The target is an anti-sigma factor antagonist from Planctomycetota.

Target sequence: MTTQPRRRRLELEDVGEVTVVNFVDKKILDEQNIQIIGEQLFDLVDNQGKKKILLNFGNVEFLSSAALGKLITMNKKVQQAGGKLVMCNIAREILEVFEITKLDKLFKIFKDEQTALQAF

Starting minibinder sequence: SDRVREFLELLYEIPAFLLEDNGDLFANWNDDELRDYVKRIANFFFDNVDDVDEDEVRDVFDDKADHFDNPDLAELFKDVFREVLDERR

The predicted pose of the binder on its target:
């Protein structure tokens, strides 16, 4: 029958009550992959009830605007659920875009995972 | 020019998303403050791109205005990008 299993786009690790989300893809560009990434992120809140979420961008070299739109939606979902979303390890070039567009004011951003974990 | 178009789309769509979903971030901004914000974005773009096709810039913003249903934002981006380009000549 079908042999196209849906590929996992996120690797999850629990550190206490915090769900650490690691992205598998180095470049989050493709519309289908972005949709899958969004669904897997939203599922953490909508269906799994996660409230303390750390997004680790250590493997991510590029994000499209569509991917950033999913992150904005994710942030709103977490806040509406009474949770906390933070980010870490954002590459310098990506961070420059966040800063110039003021997207950095929407998110709590830390240099590394250790400092981000302490924000919970 | 695919990379230039993608970069320009990024710089338009992030503000479009923020204004639509997170208007509180900009709630106390007057028209001059919004224009200054777009001007900083335009200068950032031109700092990173050398050979700009002005028609391509216009076409990107027109296309995204249709997608987001935000013609006022698209007109502001077009006006400011043209202004900044002219200032750099």
């Amino acid at each position: 029958m079908t042999t196209q299993p849906r590929r996992r786009r996120l690797e999850l690790e629990d550190v206490g009550e915090v769900t650490v989300v690691n992205f598998v893809d180095k470049k989050i560009l493709d519309e289908q992959n972005i949709q899958i990434i969004g669904e897997q992120l939203f599922d953490l809140v909508d269906n799994q009830g996660k409230k303390k979420i750390l997004l680790n961008f250590g493997n991510v070299e590029f994000l499209s605007s569509a991917a950033l739109g999913k992150l904005i939606t994710m942030n709103k979902k977490v806040q509406q659920a009474g949770g906390k979303l933070v980010m870490c390890n954002i590459a310098r070039e990506i961070l420059e875009v966040f800063e110039i567009t003021k997207l950095d004011k929407l998110f709590k951003i830390f240099k590394d995972e250790q400092t981000a974990l302490q924000a919970f | 020019s695919d990379r230039v178009r993608e970069f320009l789309e990024l710089l338009y769509e992030i503000p479009a998303f923020l204004l639509e979903d997170n208007g509180d971030l900009f709630a106390n901004w007057n028209d001059d403050e919004l224009r200054d914000y777009v001007k900083r974005i335009a200068n950032f773009f031109f700092d990173n791109v050398d050979d700009v096709d002005e028609d391509e810039v216009r076409d990107v913003f027109d296309d995204k205005a249709d997608h987001f249903d935000n013609p006022d934002l698209a007109e502001l981006f077009k006006d400011v990008f043209r202004e900044v380009l002219d200032e750099r000549r």

All structures and all shifts in binding described here come from computation, and none has been checked by measurement.

## Trial 1: F17P

Q: The starting design is the first reference, meaning the best design so far. What does F17P, in the binder's first helix, do to it?

A: Predicted affinity is much lower, and the substitution is dropped. F17 rests against target G69 and I72, whereas the proline variant cannot be placed on the target with confidence. Proline removes the aromatic ring and lacks the backbone NH that a helix uses for hydrogen bonding, so both packing and helix shape probably suffer.

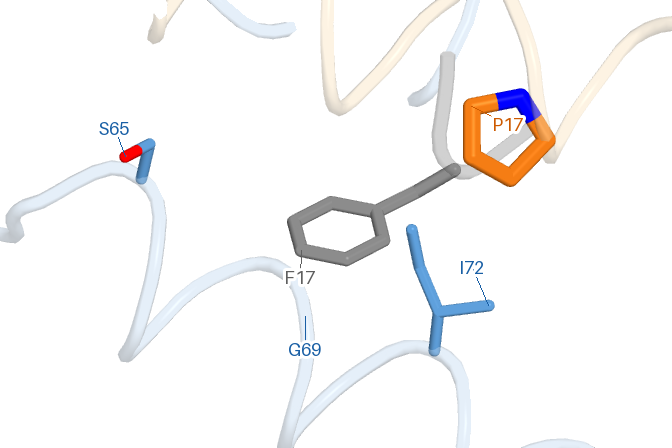
F17P near target S65, G69 and I72, with the old side chain in gray, the new one in orange and target residues in blue. In every panel, a dashed line is a polar contact in that particular model; the description keeps to bonds found in a majority of the models.

## Trial 2: L18E and L25Y

Q: What follows from L18E in the first helix together with L25Y in the loop after it?

A: The pair brings a large predicted loss and is discarded. Binder L18 lies on target L103 and L106, and binder L25 on target K105; the variant has no reliable pose. A charge among leucines is a plausible cause, though the bulkier tyrosine could also contribute.

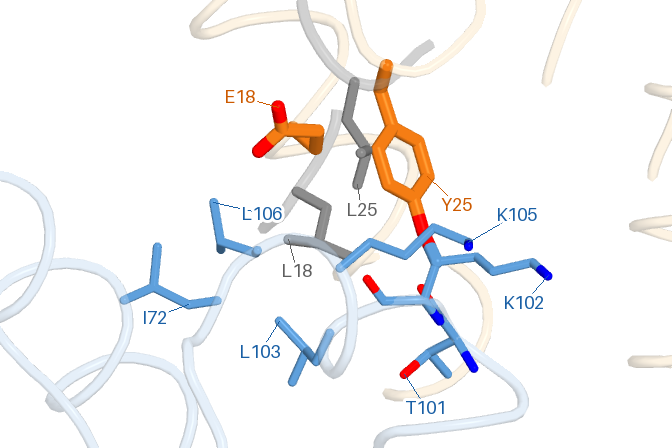
L18E and L25Y with target I72, T101, K102, L103, K105 and L106.

## Trial 3: D21E

Q: How does the binder respond when D21E lengthens an acidic side chain in the first helix?

A: Predicted affinity is essentially unchanged, so D21 stays. Its backbone hydrogen bond with target K76 gives way to a salt bridge from E21 to the same lysine. Exposed charges are already well solvated by water, which may be why pairing them adds little.

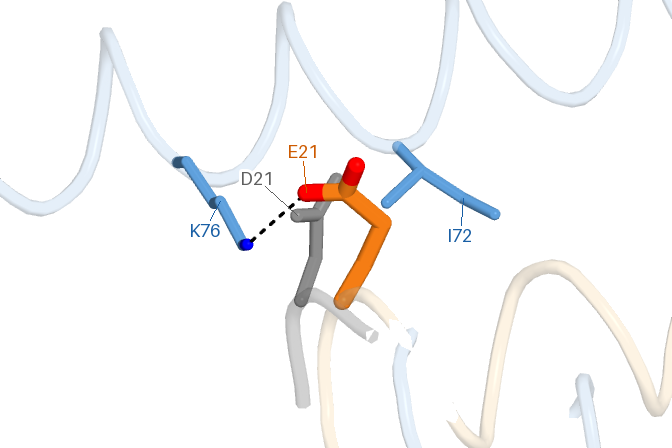
D21E beside target I72 and K76.

## Trial 4: E6Y

Q: What is the effect of E6Y, early in the first helix?

A: Predicted affinity increases, and this design becomes the reference. E6 has no lasting contact with the target, but Y6 packs against target F62 and L63 and hydrogen-bonds to the L63 backbone. Binder F7 and L11 also come to rest on target V97. Tyrosine seems suited to this loop because it offers a ring for the hydrophobic side chains and a hydroxyl for exposed backbone.

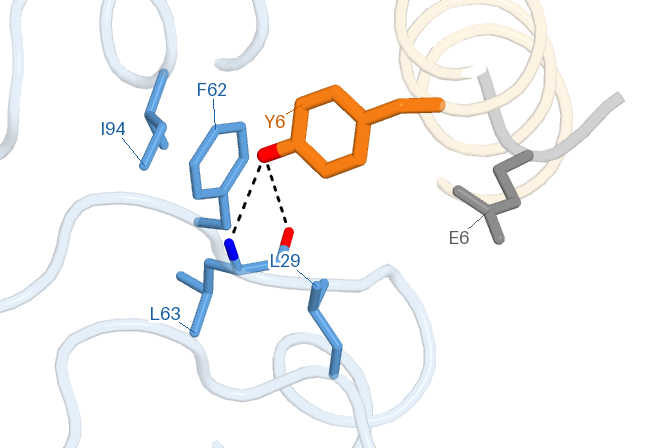
E6Y with target L29, F62, L63 and I94.

## Trial 5: F26Q and I41L

Q: How does the new reference fare with F26Q in the loop and I41L in the second helix?

A: It is far less likely to bind, by the model, and neither substitution is kept. Binder F26 only grazes target T101 and K102, and binder I41 only grazes target I100 and T101, yet no dependable pose remains. Such marginal contacts do not explain the loss; one or both residues may support the binder's own fold.

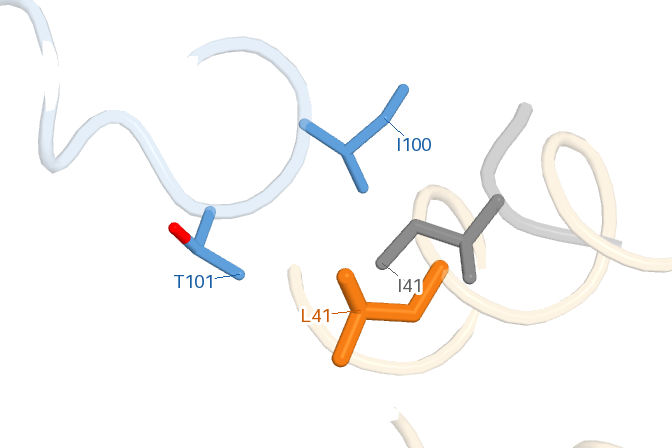
I41L near target I100 and T101.

## Trial 6: F7I and E13D

Q: What happens when F7I and E13D shorten two side chains in the first helix?

A: The result is a predicted gain, and both join Y6 in the reference. Binder F7 packs against target E93 and V97, while I7 makes no steady contact. Binder D13 keeps the packing and the hydrogen bond that E13 has with target S65. These contacts do not account for the gain, and neither substitution can be credited alone.

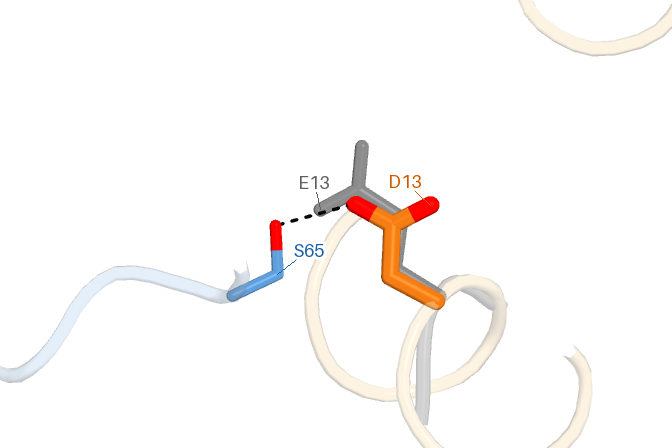
E13D beside target S65.

## Trial 7: F44L

Q: What does F44L, an aromatic-to-aliphatic exchange in the second helix, do?

A: It is predicted to diminish binding sharply, so F44 stays. The ring spans target E96, V97 and I100, but leucine reaches only I100. Elsewhere, binder Y6, F17 and N22 lose target L29, I72 and L106 respectively, while binder L11 gains target I100 and binder D21 a backbone hydrogen bond with target K76. The broad ring appears to help seat the whole binder, which hydrophobicity alone does not achieve.

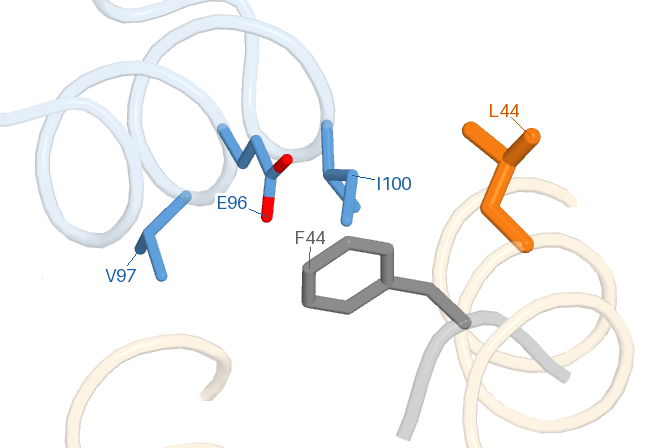
F44L against target E96, V97 and I100.

## Trial 8: V49N

Q: What comes of V49N, in the loop after the second helix?

A: Predicted affinity holds about level, and the reference stands. Neither valine nor asparagine makes a steady contact with the target, which likely explains why a switch from nonpolar to polar matters so little.

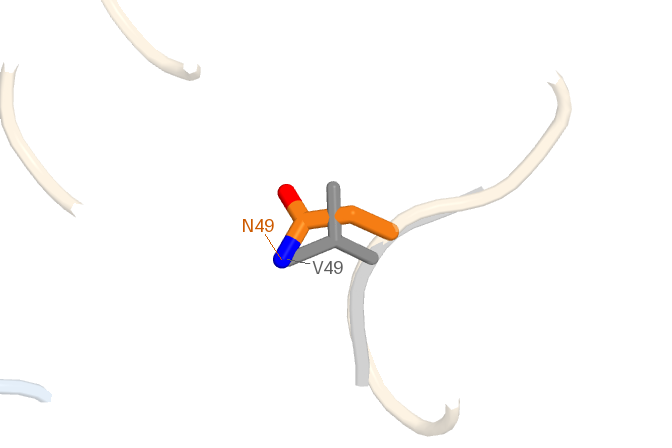
V49N, with no target residue close enough to be drawn.

## Trial 9: F44S

Q: How does a small polar side chain perform in the second helix, with F44S?

A: Predicted affinity decreases, and serine is rejected. Like leucine, it retains target I100 but gives up E96 and V97, again suggesting that the ring's reach matters. The loss is milder than with leucine, so side-chain size alone does not rank the replacements.

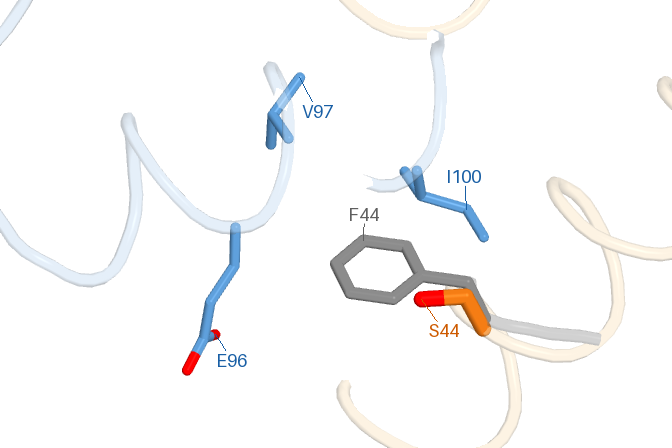
F44S with target E96, V97 and I100.

## Trial 10: L10R and I41V

Q: What results from combining L10R in the first helix with I41V in the second?

A: A large predicted loss rules out the pair. Binder L10 nestles against target S64, S65 and V97, while I41 is only marginally in touch with target I100 and T101. The variant yields no trustworthy pose. Arginine may fit the leucine's site poorly, but valine could also weaken the binder's internal packing.

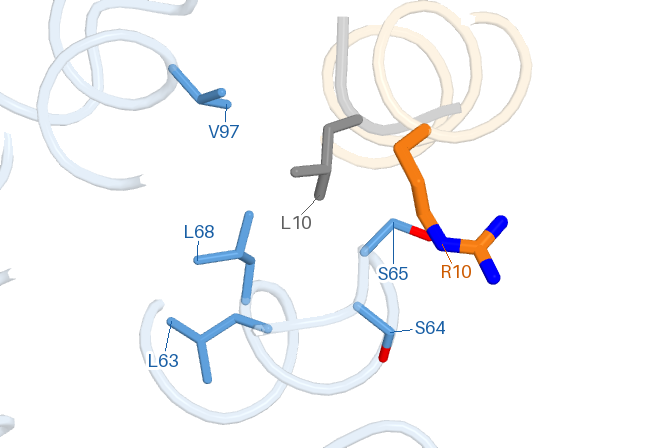
L10R among target L63, S64, S65, L68 and V97.

## Trial 11: N48R

Q: What does a positive charge at the end of the second helix, N48R, do?

A: There is no appreciable change in predicted affinity, and N48 is retained. Asparagine has no stable partner on the target, whereas arginine forms a salt bridge with target E96. As with D21E, the new ion pair may barely repay the cost of displacing water and restraining flexible side chains.

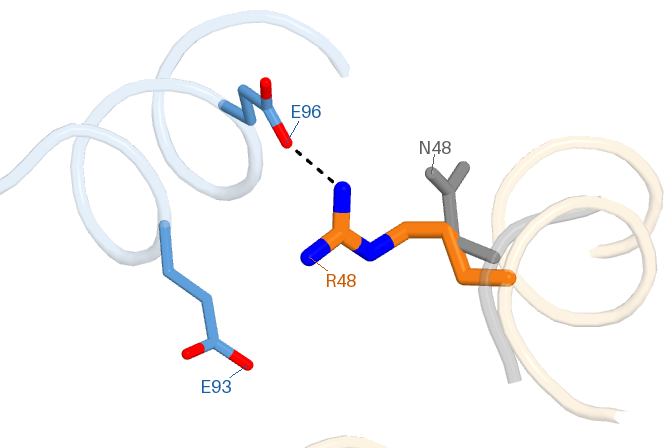
N48R near target E93 and E96.

## Trial 12: L10R and L11T

Q: What if neighboring leucines in the first helix are replaced through L10R and L11T?

A: Predicted affinity falls steeply, and the reference is unchanged. Both leucines lean on target V97, and L10 also meets target S64 and S65. With polar side chains in their place, the binder has no convincing pose. Losing nonpolar cover over V97 is a likely reason, though this trial cannot divide the blame.

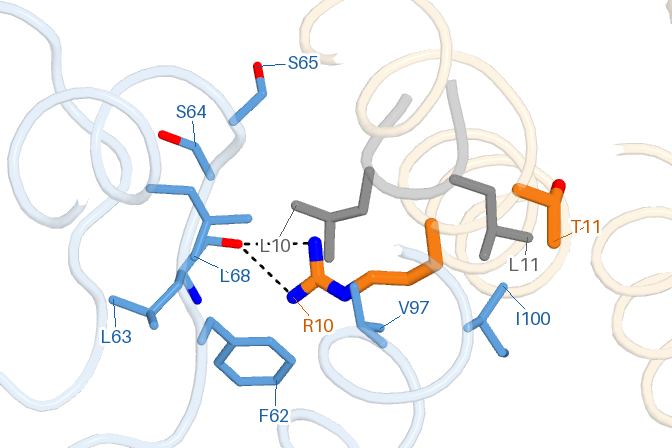
L10R and L11T with target F62, L63, S64, S65, L68, V97 and I100.

## Trial 13: L11T

Q: How does L11T behave on its own?

A: Predicted affinity is again far lower, so L11 stays. Threonine loses the leucine's contact with target V97. Binder R3 also loses its salt bridge with target E93, and binder Y6 and L10 lose packing on target L63 and S65 respectively. Threonine is shorter, more polar and less suited to helices, and seems to unsettle this whole stretch.

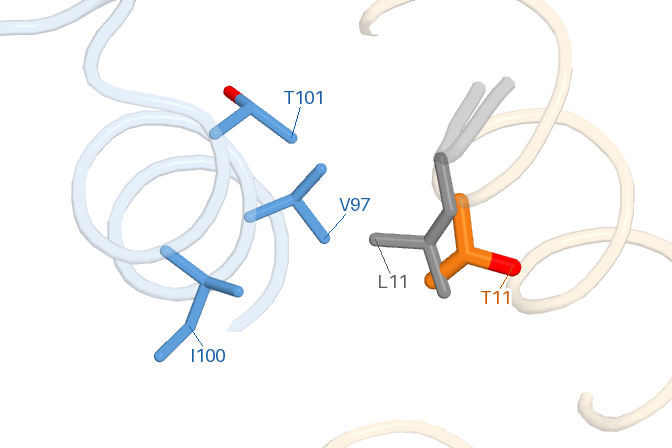
L11T near target V97, I100 and T101.

## Trial 14: P15V and N48R

Q: What is the outcome when P15V, in the first helix, accompanies N48R?

A: The design is less likely to bind, by the model, and is set aside. Valine touches target T101 as proline does, and R48 again pairs with target E96. Binder I41 gains target I100, while binder L10 loses target S64. Since N48R alone is neutral, P15V is the likelier cause; proline may shape the helix in a way that suits this surface.

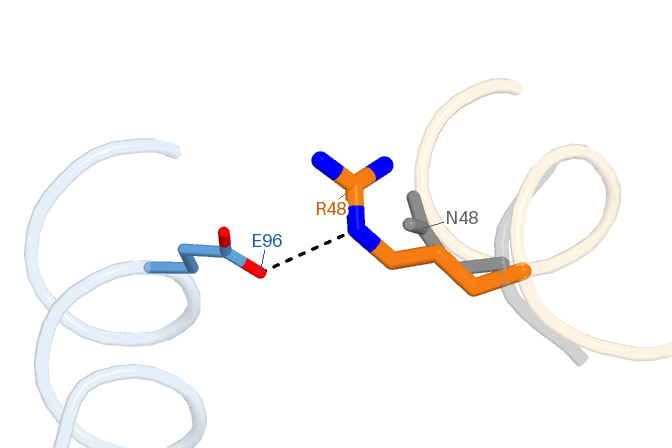
N48R beside target E96.

## Trial 15: D21E and F44A

Q: What do D21E and F44A do in combination?

A: They are predicted to diminish binding greatly, and neither is adopted. Binder D21 just brushes target K76 in the reference, and E21 has no steady contact. Binder A44 keeps only target I100. Binder I41 gains I100, but binder Y6 and W29 lose target L29 and K102 respectively. D21E was neutral on the starting design, so the missing ring is the stronger suspect.

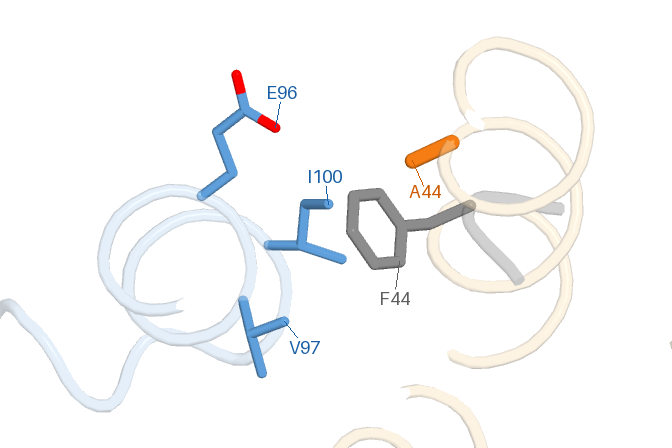
F44A with target E96, V97 and I100.

## Trial 16: L10R and N48R

Q: How does L10R fare when its partner is N48R?

A: Predicted affinity is lower, and the reference stands. Binder R10 keeps target V97 but loses S64 and S65, while R48 bridges to target E96. Binder D21 gains packing on target K76, and binder R3 loses its salt bridge with target E93. With N48R neutral alone, the loss points to L10R, probably because a long, charged side chain fills the site less snugly than leucine.

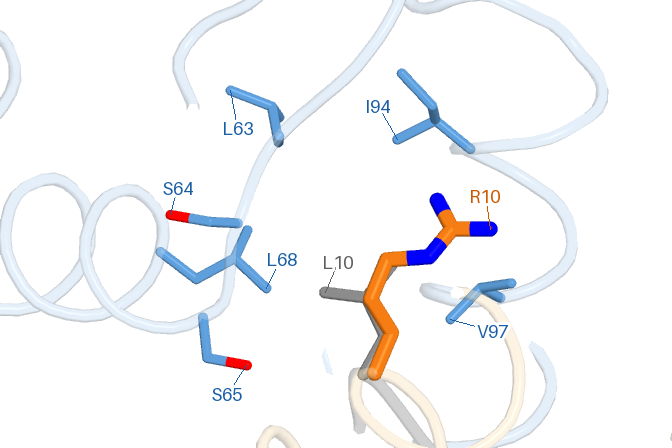
L10R with target L63, S64, S65, L68, I94 and V97.

## Trial 17: K39R

Q: What does K39R, an exchange of basic residues in the second helix, do?

A: Predicted affinity stays about the same, and K39 is kept. Neither side chain engages the target steadily and the charge is preserved, so there is little apparent reason for a shift.

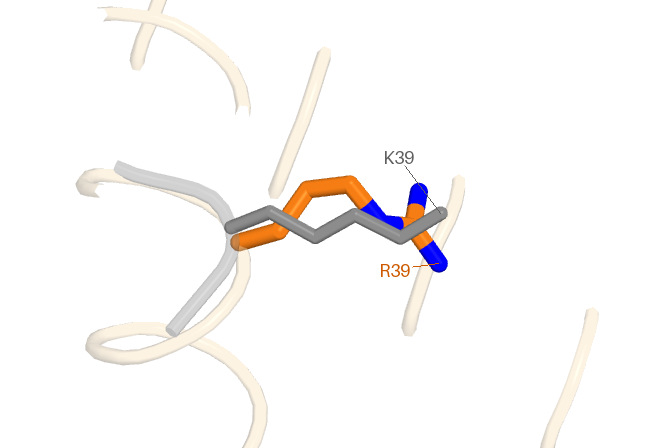
K39R, with no target residue near enough to be shown.

## Trial 18: L18V and F44R

Q: What follows from L18V in the first helix with F44R in the second?

A: The predicted loss is large, and both are dropped. Binder V18 no longer reaches target L103. Binder R44 keeps target I100, loses E96 and V97, and brings its positive charge near target K102. Binder L11 picks up I100, but binder Y6, F17 and W29 lose target L29, I72 and K102 respectively. Reduced packing at either position and charge repulsion could each contribute.

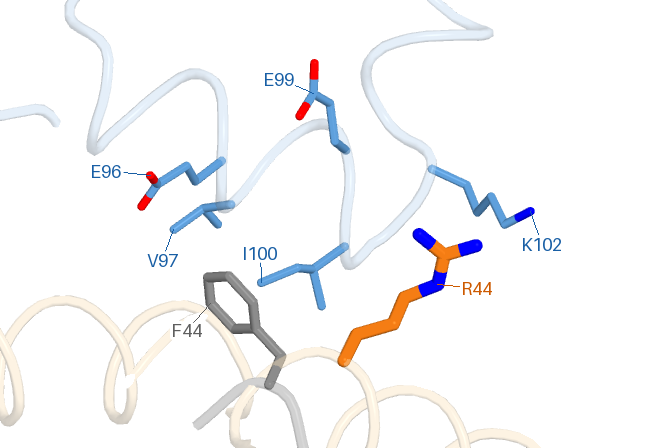
F44R with target E96, V97, E99, I100 and K102.

## Trial 19: L11Q and F44N

Q: How does the binder respond to amide side chains in both helices, L11Q and F44N?

A: Predicted affinity decreases greatly, and the pair is rejected. Binder Q11 leaves target V97 and only skims I100 and T101, while N44 keeps just a faint contact with I100. Binder L10 trades target S64 for L68, and binder Y6 and N22 lose target L29 and L106 respectively. The amides probably cover this hydrophobic patch poorly, though their separate effects are unknown.

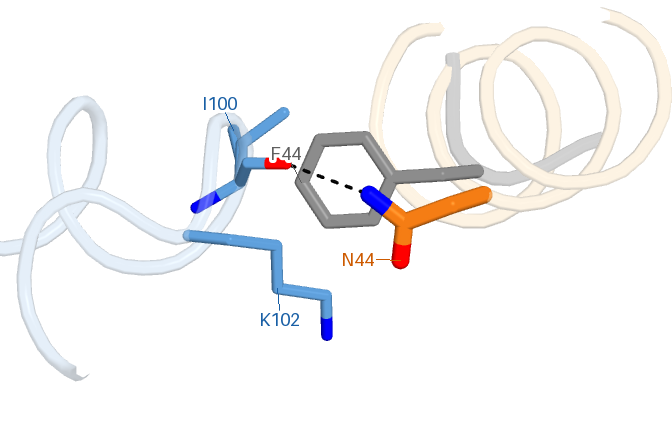
F44N near target I100 and K102, with the old binder laid onto the new pose.

## What the predictions favor

The best design overall is that of trial 6, carrying E6Y, F7I and E13D. Its predicted affinity is far higher than that of the start, and its interface is modelled with confidence.

Final sequence: SDRVRYILELLYDIPAFLLEDNGDLFANWNDDELRDYVKRIANFFFDNVDDVDEDEVRDVFDDKADHFDNPDLAELFKDVFREVLDERR

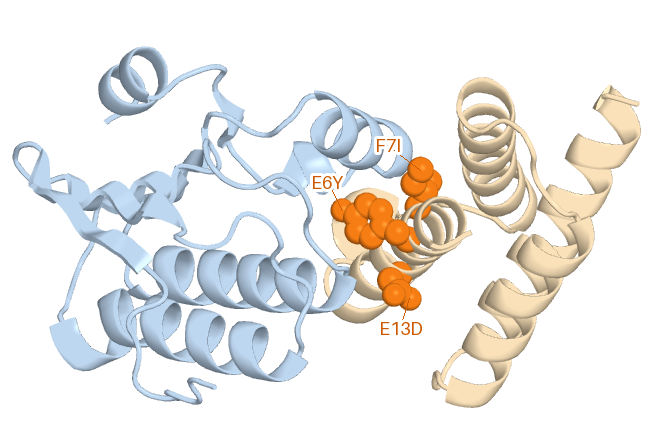
The whole final complex, with the target in pale blue, the binder in pale orange and the side chains that differ from the start as orange spheres.

The predictions favor broad nonpolar packing on the target's helices. That means leucines at binder positions 10 and 11 against target V97, and phenylalanine at 44 across target E96, V97 and I100. Binder F17 on target I72 and binder L18 on target L103 also appear worth keeping, although L18 is only changed in pairs. Binder I14 on target L68, T101 and L103, and binder Y37 with its hydrogen bond to the target T101 backbone, sit in the interface but are untested.

At the edge, the model favors tyrosine at binder position 6, covering target L29, F62 and L63 and bonding to the loop's backbone. Binder D13, hydrogen-bonded to target S65, is favored together with I7, and proline seems preferable to valine at 15.

The predictions argue against proline at binder position 17, against shorter or polar side chains at 11 and 18, against arginine at 10, and against every replacement tried at 44. Binder F26 and I41 call for caution despite their slight contacts. Added salt bridges to target K76 or E96 bring no predicted gain, and the substitutions at binder positions 39 and 49 make little difference.